Scientist: The target is a RusA family endodeoxyribonuclease from Beograduvirus, with this sequence: MGAGRVFTMHIYKLPLPPSLNRIWRAVNGGVKLSKDARAWNAKAAAALPTGRVVTLKGRLRVTIFVHGPLKLKAVAFDIGNREKILCDLLTKQRVWEDDSQIDELLIFRGACEGQGFVVVQIEELT

The starting minibinder is: SLLDDIVDYLQQFPNVTITIDEEDNTLIVRAPDDDDDGEKEVTLKLDEDPKIIKKKIKFFLKNGGPPSELTAEELEALQ

Structure prediction before any mutation:
Amino acid sequence: MGAGRVFTMHIYKLPLPPSLNRIWRAVNGGVKLSKDARAWNAKAAAALPTGRVVTLKGRLRVTIFVHGPLKLKAVAFDIGNREKILCDLLTKQRVWEDDSQIDELLIFRGACEGQGFVVVQIEELT
Amino acid sequence: SLLDDIVDYLQQFPNVTITIDEEDNTLIVRAPDDDDDGEKEVTLKLDEDPKIIKKKIKFFLKNGGPPSELTAEELEALQ
């Protein structure tokens, strides 16, 4: 009986998402995605493997490392206002089926580098 | 830990999937194959120095082929 424990983790590197307050803008009669949010969505989708993304169906632990741009190295910027647009994109790109699969969500500050980016680690819990 | 060390190392490489089988003490690394729309894969044993394991992962990710084992000379040639 091969009952050994198997650990599986998927690691993606994506451009730094815009903060929550820059995602929507008000227009006549409603709201629209901002220019920054639309640009980020396109860039992030292009950074994911096309046609080879396995859609995850089980329970997930998601860990996000937020690496700010180097110009913000001396500033304690917020790390917890970028995850909604990130998770929405991963759902739309079929990395997983739905955000409700996430049982554990961890967000950490990474080192500031270049123009910023995020590393997303997705561990299959089941 | 070795797992944490490998995961930290892999943050610099996009679109990597790892699977560790604790019974067999093996690491499977999968990544997109730059030459086609497929996926490349290598299986490594975790009974080596973490530095050697990292060099084998780097060689695999850079060179695209599935070298199952590297000699000491090949590892020495990697940056």
């Amino acid at each position: 009986m091969g009952a050994g424990r198997v650990f599986t983790m998927h690691i993606y590197k994506l451009p730094l998402p815009p903060s929550l307050n820059r995602i929507w803008r008000a227009v006549n009669g409603g709201v629209k995605l901002s220019k920054d949010a639309r640009a980020w969505n396109a860039k992030a989708a292009a950074a994911l493997p096309t046609g080879r993304v396995v859609t995850l169906k089980g329970r997930l632990r998601v860990t996000i490392f937020v690496h700010g741009p180097l110009k913000l190295k001396a500033v304690a910027f917020d790390i917890g206002n970028r995850e909604k647009i990130l998770c929405d994109l991963l759902t739309k790109q079929r990395v997983w089926e739905d955000d409700s699969q996430i049982d554990e969500l961890l967000i950490f500050r990474g080192a500031c580098e270049g123009q910023g980016f995020v590393v997303v680690q997705i561990e299959e819990l089941t | 830990s070795l797992l944490d060390d490998i995961v930290d190392y892999l943050q610099q490489f996009p679109n990597v999937t790892i699977t560790i089988d604790e019974e067999d003490n093996t690491l499977i690394v999968r990544a997109p194959d730059d030459d086609d729309d497929g996926e490349k894969e290598v299986t490594l044993k975790l009974d080596e120095d973490p530095k050697i394991i990292k060099k084998k992962i780097k060689f695999f990710l850079k060179n695209g082929g599935p070298p199952s084992e590297l000699t000491a000379e090949e590892l020495e040639a990697l940056q």

Colleague: All the structures and binding effects here come from computational prediction, not laboratory measurement.

Scientist: Do the binder mutations Gln11→Arg, Ile18→Leu and Ile20→Val make the association less stable?

Colleague: Yes, it is predicted to be less stable. On the binder's first helix, Arg11 trades packing on target Val119 for contact with Phe65 and a hydrogen bond to Gln121. On its first strand, Val20 keeps the old contacts, but Leu18 loses target Phe7, a possible cause.

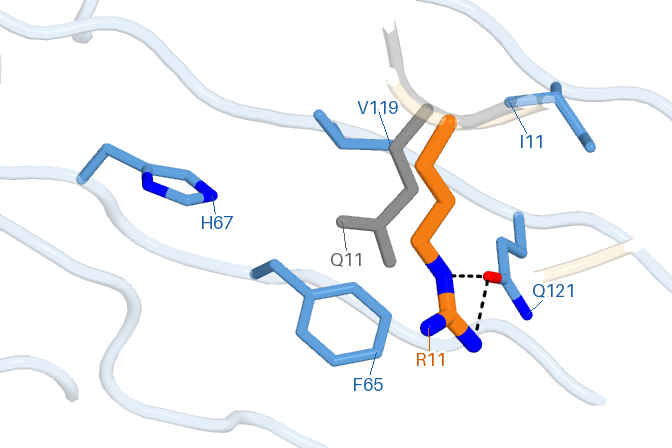
Gln11→Arg near target Phe65, Val119 and Gln121, with the old side chain gray, the new one orange and target residues blue. These views use one predicted model apiece and draw its polar contacts as dashes; the text counts only contacts that most of the models share.

Scientist: Do Leu10→Trp and Ile18→Val do anything to binding?

Colleague: Yes, they greatly weaken predicted binding, leaving no reliable pose. Leu10 rests on target Ile11, and Ile18 on target Phe7. Tryptophan may crowd one spot while valine underfills the other.

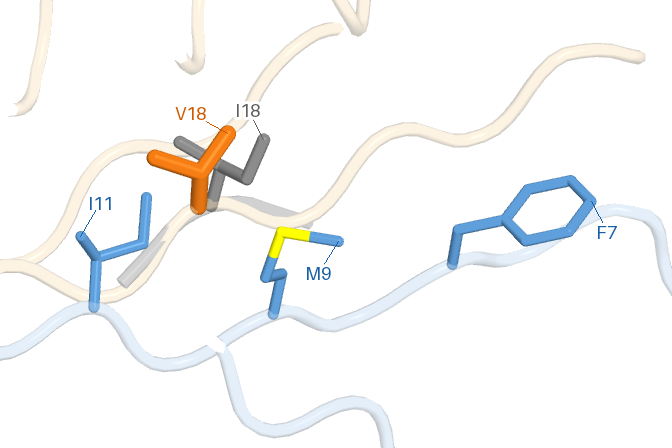
Ile18→Val beside target Phe7, Met9 and Ile11.

Scientist: Is the binder improved by Val7→Phe, Ile18→Tyr and Asp37→Trp?

Colleague: It appears not; predicted binding is far worse, and the binder's placement is uncertain. Aromatic rings may not fit where Val7 and Ile18 meet target Met9 and Phe7, and tryptophan cannot reproduce Asp37's salt bridge to target Arg52.

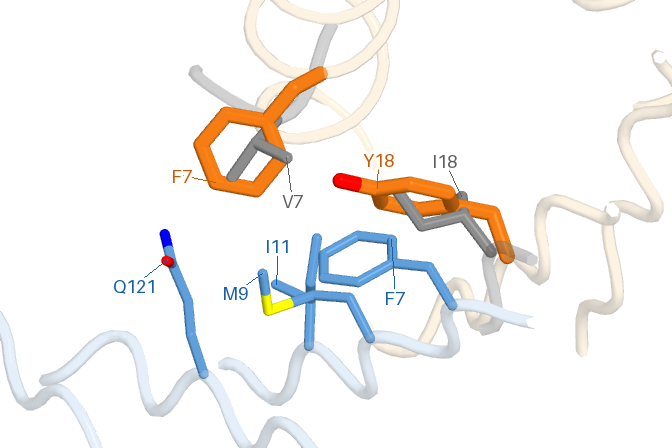
Ile18→Tyr and Val7→Phe near target Phe7, Met9 and Ile11.

Scientist: Claim: the variant with Asn15→Gly, Ile20→Val and Asp33→Ser binds about as well as the running best. True or false?

Colleague: False; it is predicted to bind worse. Gly15 keeps the backbone pairing with target Ile11 but gives up packing on Tyr12 and Pro49 and a hydrogen bond to Ala47. Val20 retains its contacts, and position 33 contributes little either way. The blame can't be assigned to one mutation.

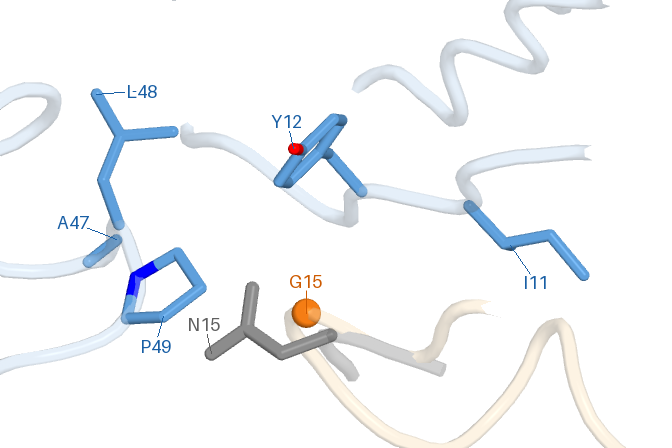
Asn15→Gly near target Ile11, Tyr12, Ala47 and Pro49.

Scientist: What consequence do Pro14→Asn, Ile20→Lys and Asp36→Thr have?

Colleague: Predicted binding becomes stronger, making this the running best. Where the loop proline only grazes the target, Asn14 packs on target Lys13 and hydrogen-bonds to the backbones of Lys13 and Ala47. That may outweigh Lys20 losing its packing on target Phe7 and Thr36 losing the bond to target Arg52.

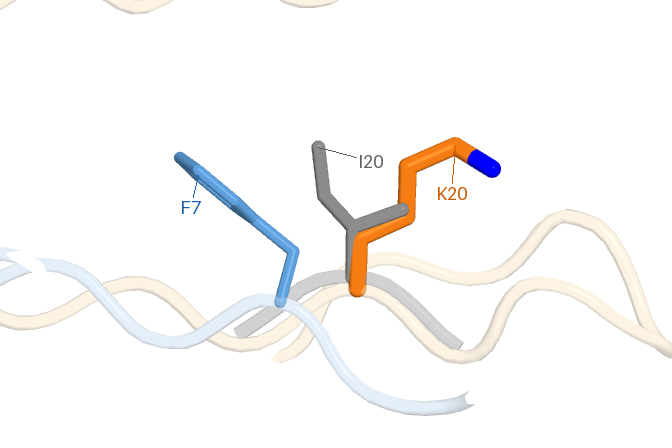
Ile20→Lys beside target Phe7.

Scientist: Do Leu10→Trp, Asn15→Glu and Glu22→Gly improve binding, or are they a liability?

Colleague: They're a serious predicted liability, with no dependable pose. Trp10 again accompanies a collapse, suggesting too much bulk near target Ile11. But Glu15 also brings charge beside target Tyr12 and Pro49, and Gly22 removes a side chain lying on target Arg5.

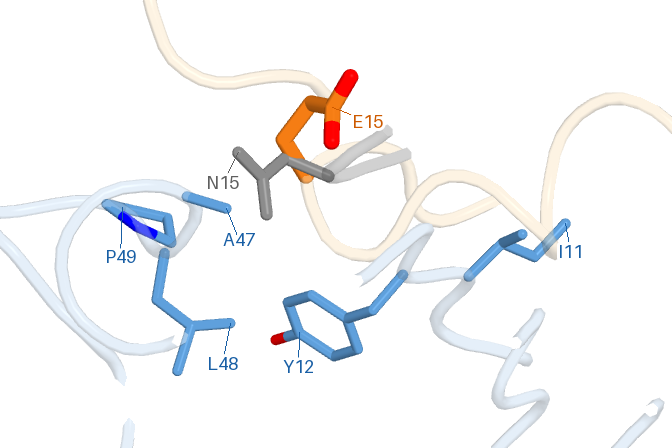
Asn15→Glu, laid onto the earlier design's pose, near target Tyr12, Ala47 and Pro49.

Scientist: Do Leu10→Thr, Val16→Ser and Ile18→Tyr make the association less stable?

Colleague: Yes, far less stable in the prediction, which finds no convincing arrangement. Positions 16 and 18 pair with target Ile11 and Met9 through their backbones. Serine favors strands less than valine does, and Tyr18 recurs from another poor design, so disturbed pairing is plausible.

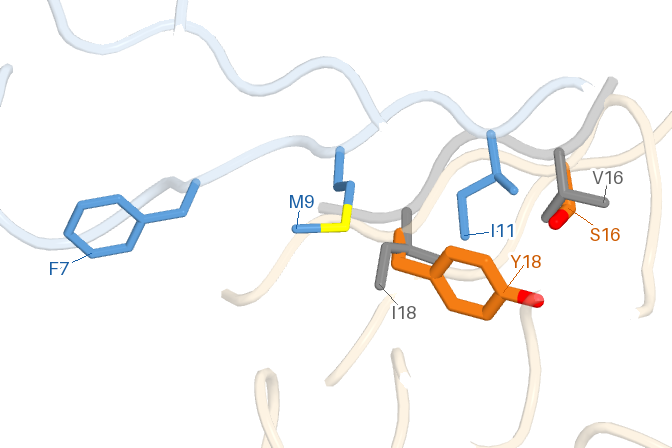
Ile18→Tyr and Val16→Ser facing target Phe7, Met9 and Ile11.

Scientist: Do Gln12→Glu and Phe13→Met do anything at all?

Colleague: Yes, they sharply weaken predicted binding. Both positions only brush the target around Lys13, before and after, so their own contacts don't explain it. Binder Asn15 loses its bond to target Ala47, and Ile18 its packing on target Phe7, hinting at an indirect shift.

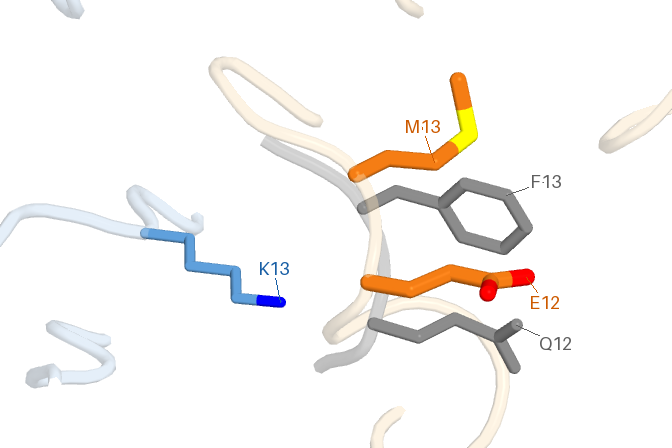
Phe13→Met and Gln12→Glu near target Lys13.

Scientist: Is the binder improved by Asn14→Gln and Asp21→Glu?

Colleague: It appears not; predicted binding is about the same. Gln14 loses the hydrogen bonds to target Lys13 and Ala47, while position 21 stays marginal near target Arg5. Those bonds may therefore matter less than they seem to.

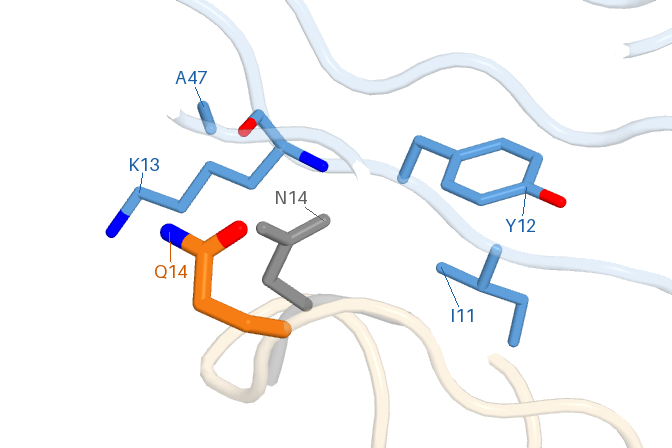
Asn14→Gln near target Lys13 and Ala47.

Scientist: Claim: Gln11→Arg, Asn15→Gly and Val16→Ile leave binding about equal. True or false?

Colleague: False; the variant is predicted to bind better and becomes the running best. Arg11 keeps target Phe65 and Val119, and its long side chain also packs against and hydrogen-bonds to Gln121. Ile16 adds packing on target Ile11, while Gly15 keeps only its backbone pairing. Arg11 and Gly15 each appear in earlier, weaker designs, so context evidently matters.

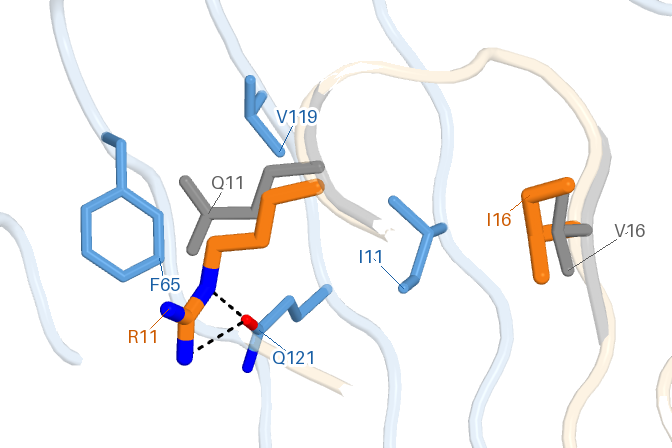
Gln11→Arg and Val16→Ile with target Ile11, Phe65, Val119 and Gln121.

Scientist: What consequence do Ile16→Val, Glu74→Gln and Glu76→Ala have?

Colleague: Essentially none is predicted, so the running best stays. Val16 stops packing on target Ile11, but binder Leu10 resumes that contact, perhaps compensating. Positions 74 and 76, on the third helix, make no lasting contact.

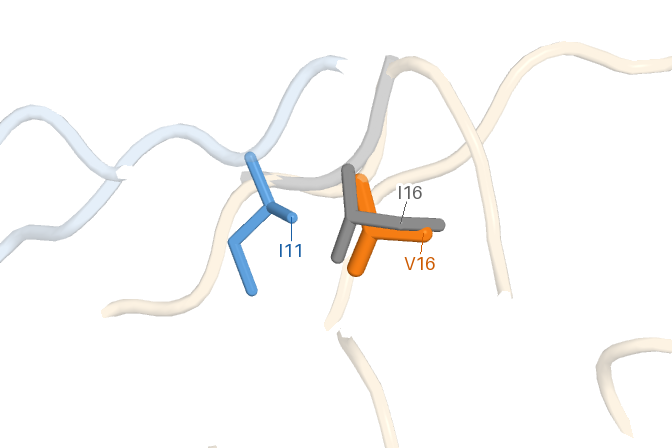
Ile16→Val beside target Ile11.

Scientist: Do Arg11→Ile, Phe13→Met and Asn14→Asp help, or are they a liability?

Colleague: They're a major predicted liability, and no trustworthy pose emerges. Isoleucine can't form Arg11's hydrogen bond to target Gln121, and aspartate lacks the amide donor Asn14 offers the target backbone. Met13 also reappears from a much weaker design.

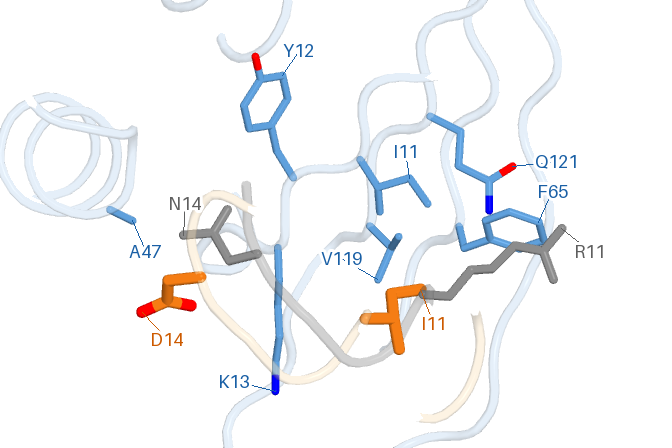
Arg11→Ile and Asn14→Asp near target Lys13, Ala47, Phe65, Val119 and Gln121.

Scientist: Do Ile16→Leu, Lys20→Arg and Asp21→Asn make the association less stable?

Colleague: Yes, predicted stability falls. Leu16 loses the packing on target Ile11, and binder Val7 loses target Met9. Arg20 lies on target Phe7, as Lys20 does in the running best, and Asn21 stays peripheral. Since valine at 16 can be tolerated, the strand may prefer a beta-branched side chain there.

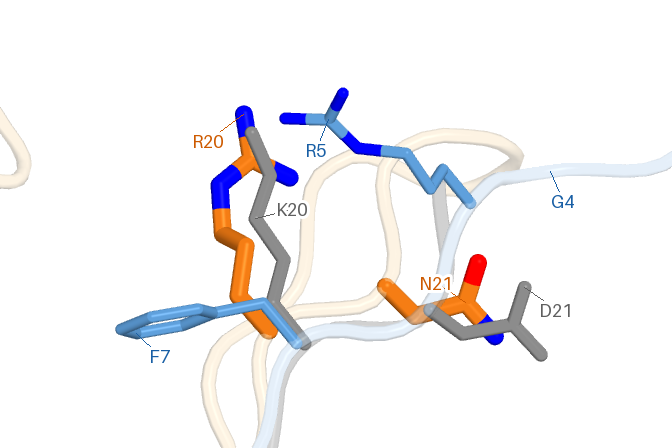
Lys20→Arg and Asp21→Asn near target Gly4, Arg5 and Phe7.

Scientist: Do Gln12→Leu, Ile16→Val and Lys20→Val do anything to binding?

Colleague: Yes, they weaken it greatly in the prediction. Val20 still pairs with and packs on target Phe7, and Leu12 hardly reaches target Lys13. Val16 loses packing on target Ile11, and Arg11 on target Gln121, but other contacts appear. These changes don't explain so large a drop.

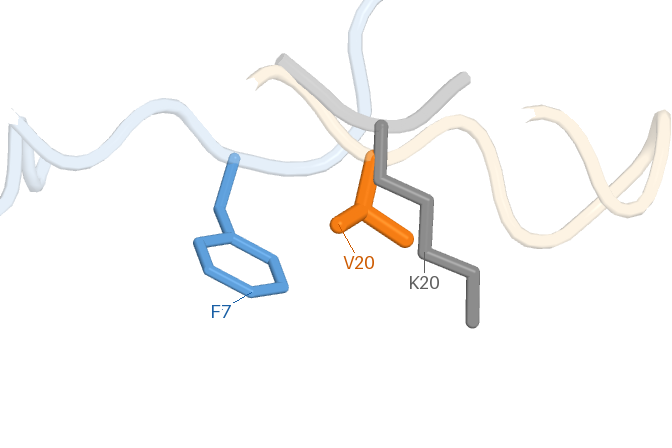
Lys20→Val beside target Phe7.

Scientist: Is the binder improved by Asn14→Gln, Thr19→Tyr and Asp37→Gln?

Colleague: It appears not; predicted binding worsens greatly. Gln14 keeps both hydrogen bonds and packs on target Tyr12 and Pro49, Tyr19 gains target Thr8, and position 37 stays marginal. The contacts don't account for the loss, though Gln14's earlier tolerance points toward the other mutations.

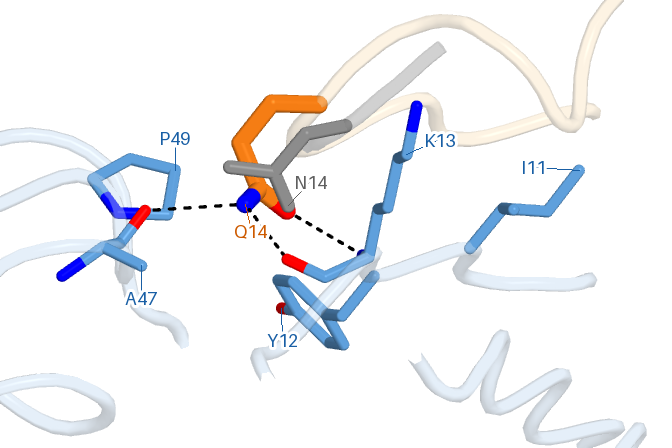
Asn14→Gln near target Tyr12, Lys13, Ala47 and Pro49.

Scientist: Claim: the Val7→Ile and Asp8→Lys variant binds about as well as the running best. True or false?

Colleague: False; it is predicted to bind better and takes over as the running best. Ile7 keeps target Met9 and, one methylene larger, also reaches Phe7, plausibly filling the hydrophobic patch better. Lys8 makes no steady contact, though an effect through charge or helix stability remains possible.

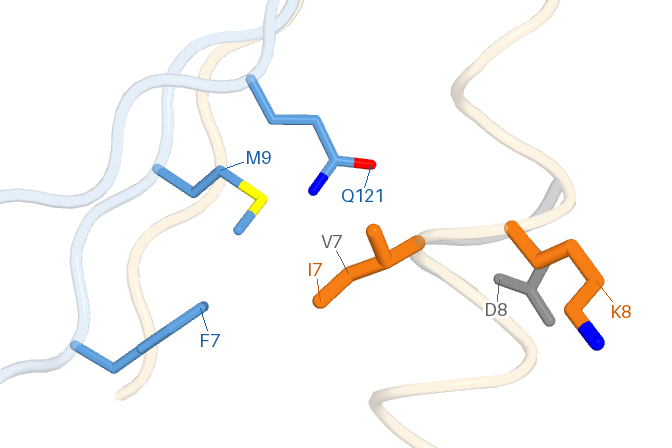
Val7→Ile and Asp8→Lys near target Phe7, Met9 and Gln121.

Scientist: What consequence do Leu3→Ile, Ile16→Val and Leu27→Met have?

Colleague: Predicted binding becomes weaker. Leu3 packs on target Phe7, whereas Ile3 loses that contact. Val16 keeps its backbone pairing and position 27 stays off the interface, so the altered branching at position 3 is a reasonable suspect.

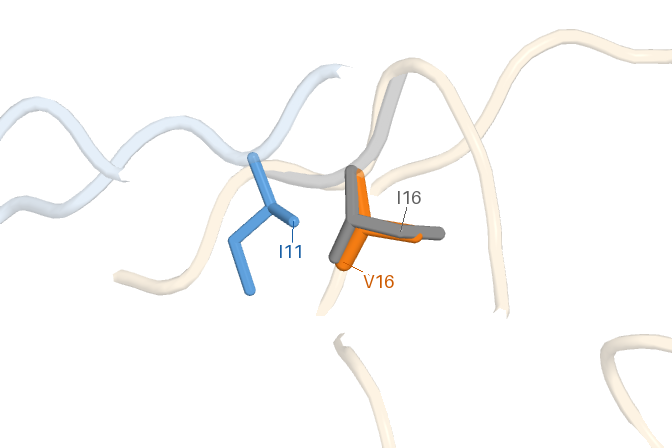
Ile16→Val next to target Ile11.

Scientist: Do Arg11→Tyr, Glu22→Tyr and Glu39→Tyr improve binding, or are they a liability?

Colleague: They're a large predicted liability. Tyr11 keeps target Val119 and gains Ile11, but loses Phe65 and the Gln121 hydrogen bond. Tyr22 adds packing on target Val6 and Phe7, and Tyr39 bonds to the target backbone from Arg52 to Val54. Those additions apparently can't offset losing arginine or two negative charges near target arginines.

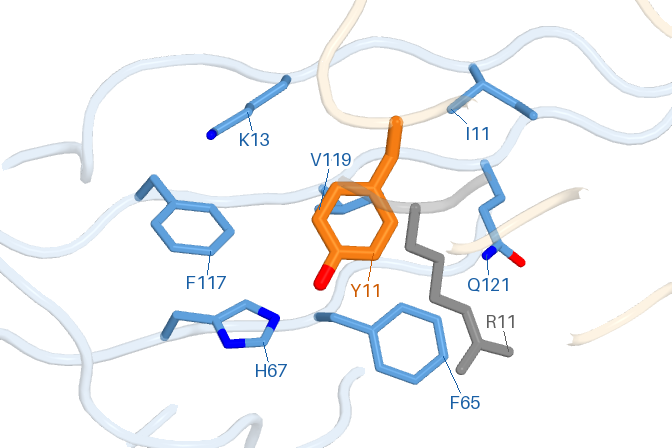
Arg11→Tyr near target Ile11, Phe65, Val119 and Gln121.

Scientist: Do Leu10→Ser, Gln12→Arg and Glu39→Ala make the association less stable?

Colleague: No, predicted stability is about the same, and the running best stands. Positions 10 and 12 only skim target Ile11 and Lys13 here, with either side chain. Ala39 gives up packing on target Arg52, which seems dispensable.

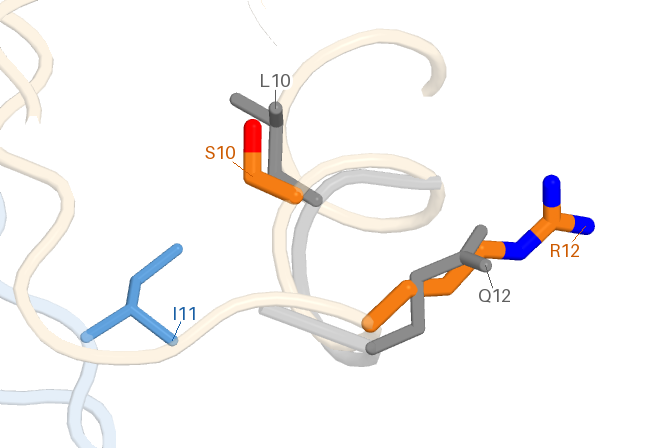
Leu10→Ser and Gln12→Arg near target Ile11.

Scientist: Which design is best overall?

Colleague: The one carrying Val7→Ile, Asp8→Lys, Gln11→Arg, Pro14→Asn, Asn15→Gly, Val16→Ile, Ile20→Lys and Asp36→Thr. It has a confidently modelled interface and is predicted to bind far better than the start: SLLDDIIKYLRQFNGITITKDEEDNTLIVRAPDDDTDGEKEVTLKLDEDPKIIKKKIKFFLKNGGPPSELTAEELEALQ

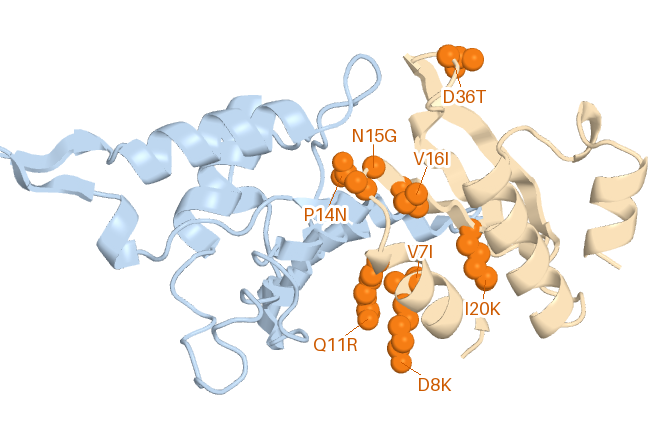
The final complex, with the target pale blue, the binder pale orange and side chains that differ from the start as orange spheres.

Scientist: What does this target want from a binder?

Colleague: The predictions favor a strand that pairs with target Arg5, Phe7, Met9 and Ile11, using binder positions 22, 20, 18, 16 and 15. They favor isoleucine or valine at 16 and isoleucine at 18, with Thr17 bonding to target His10 and Lys20 and Glu22 lying along target Phe7 and Arg5.

On the neighboring helix, they favor aliphatic Leu3 and Ile7 covering target Phe7 and Met9, and a long hydrogen-bond donor, Arg11, reaching target Phe65, Val119 and Gln121. An amide at 14 suits the target backbone at Lys13 and Ala47.

Designs with aromatics at 7, 10, 11 or 18, methionine at 13 or valine at 20 all fare worse in the predictions, and extra contacts alone don't ensure a gain. Because every mutation comes with others, these preferences remain inferences.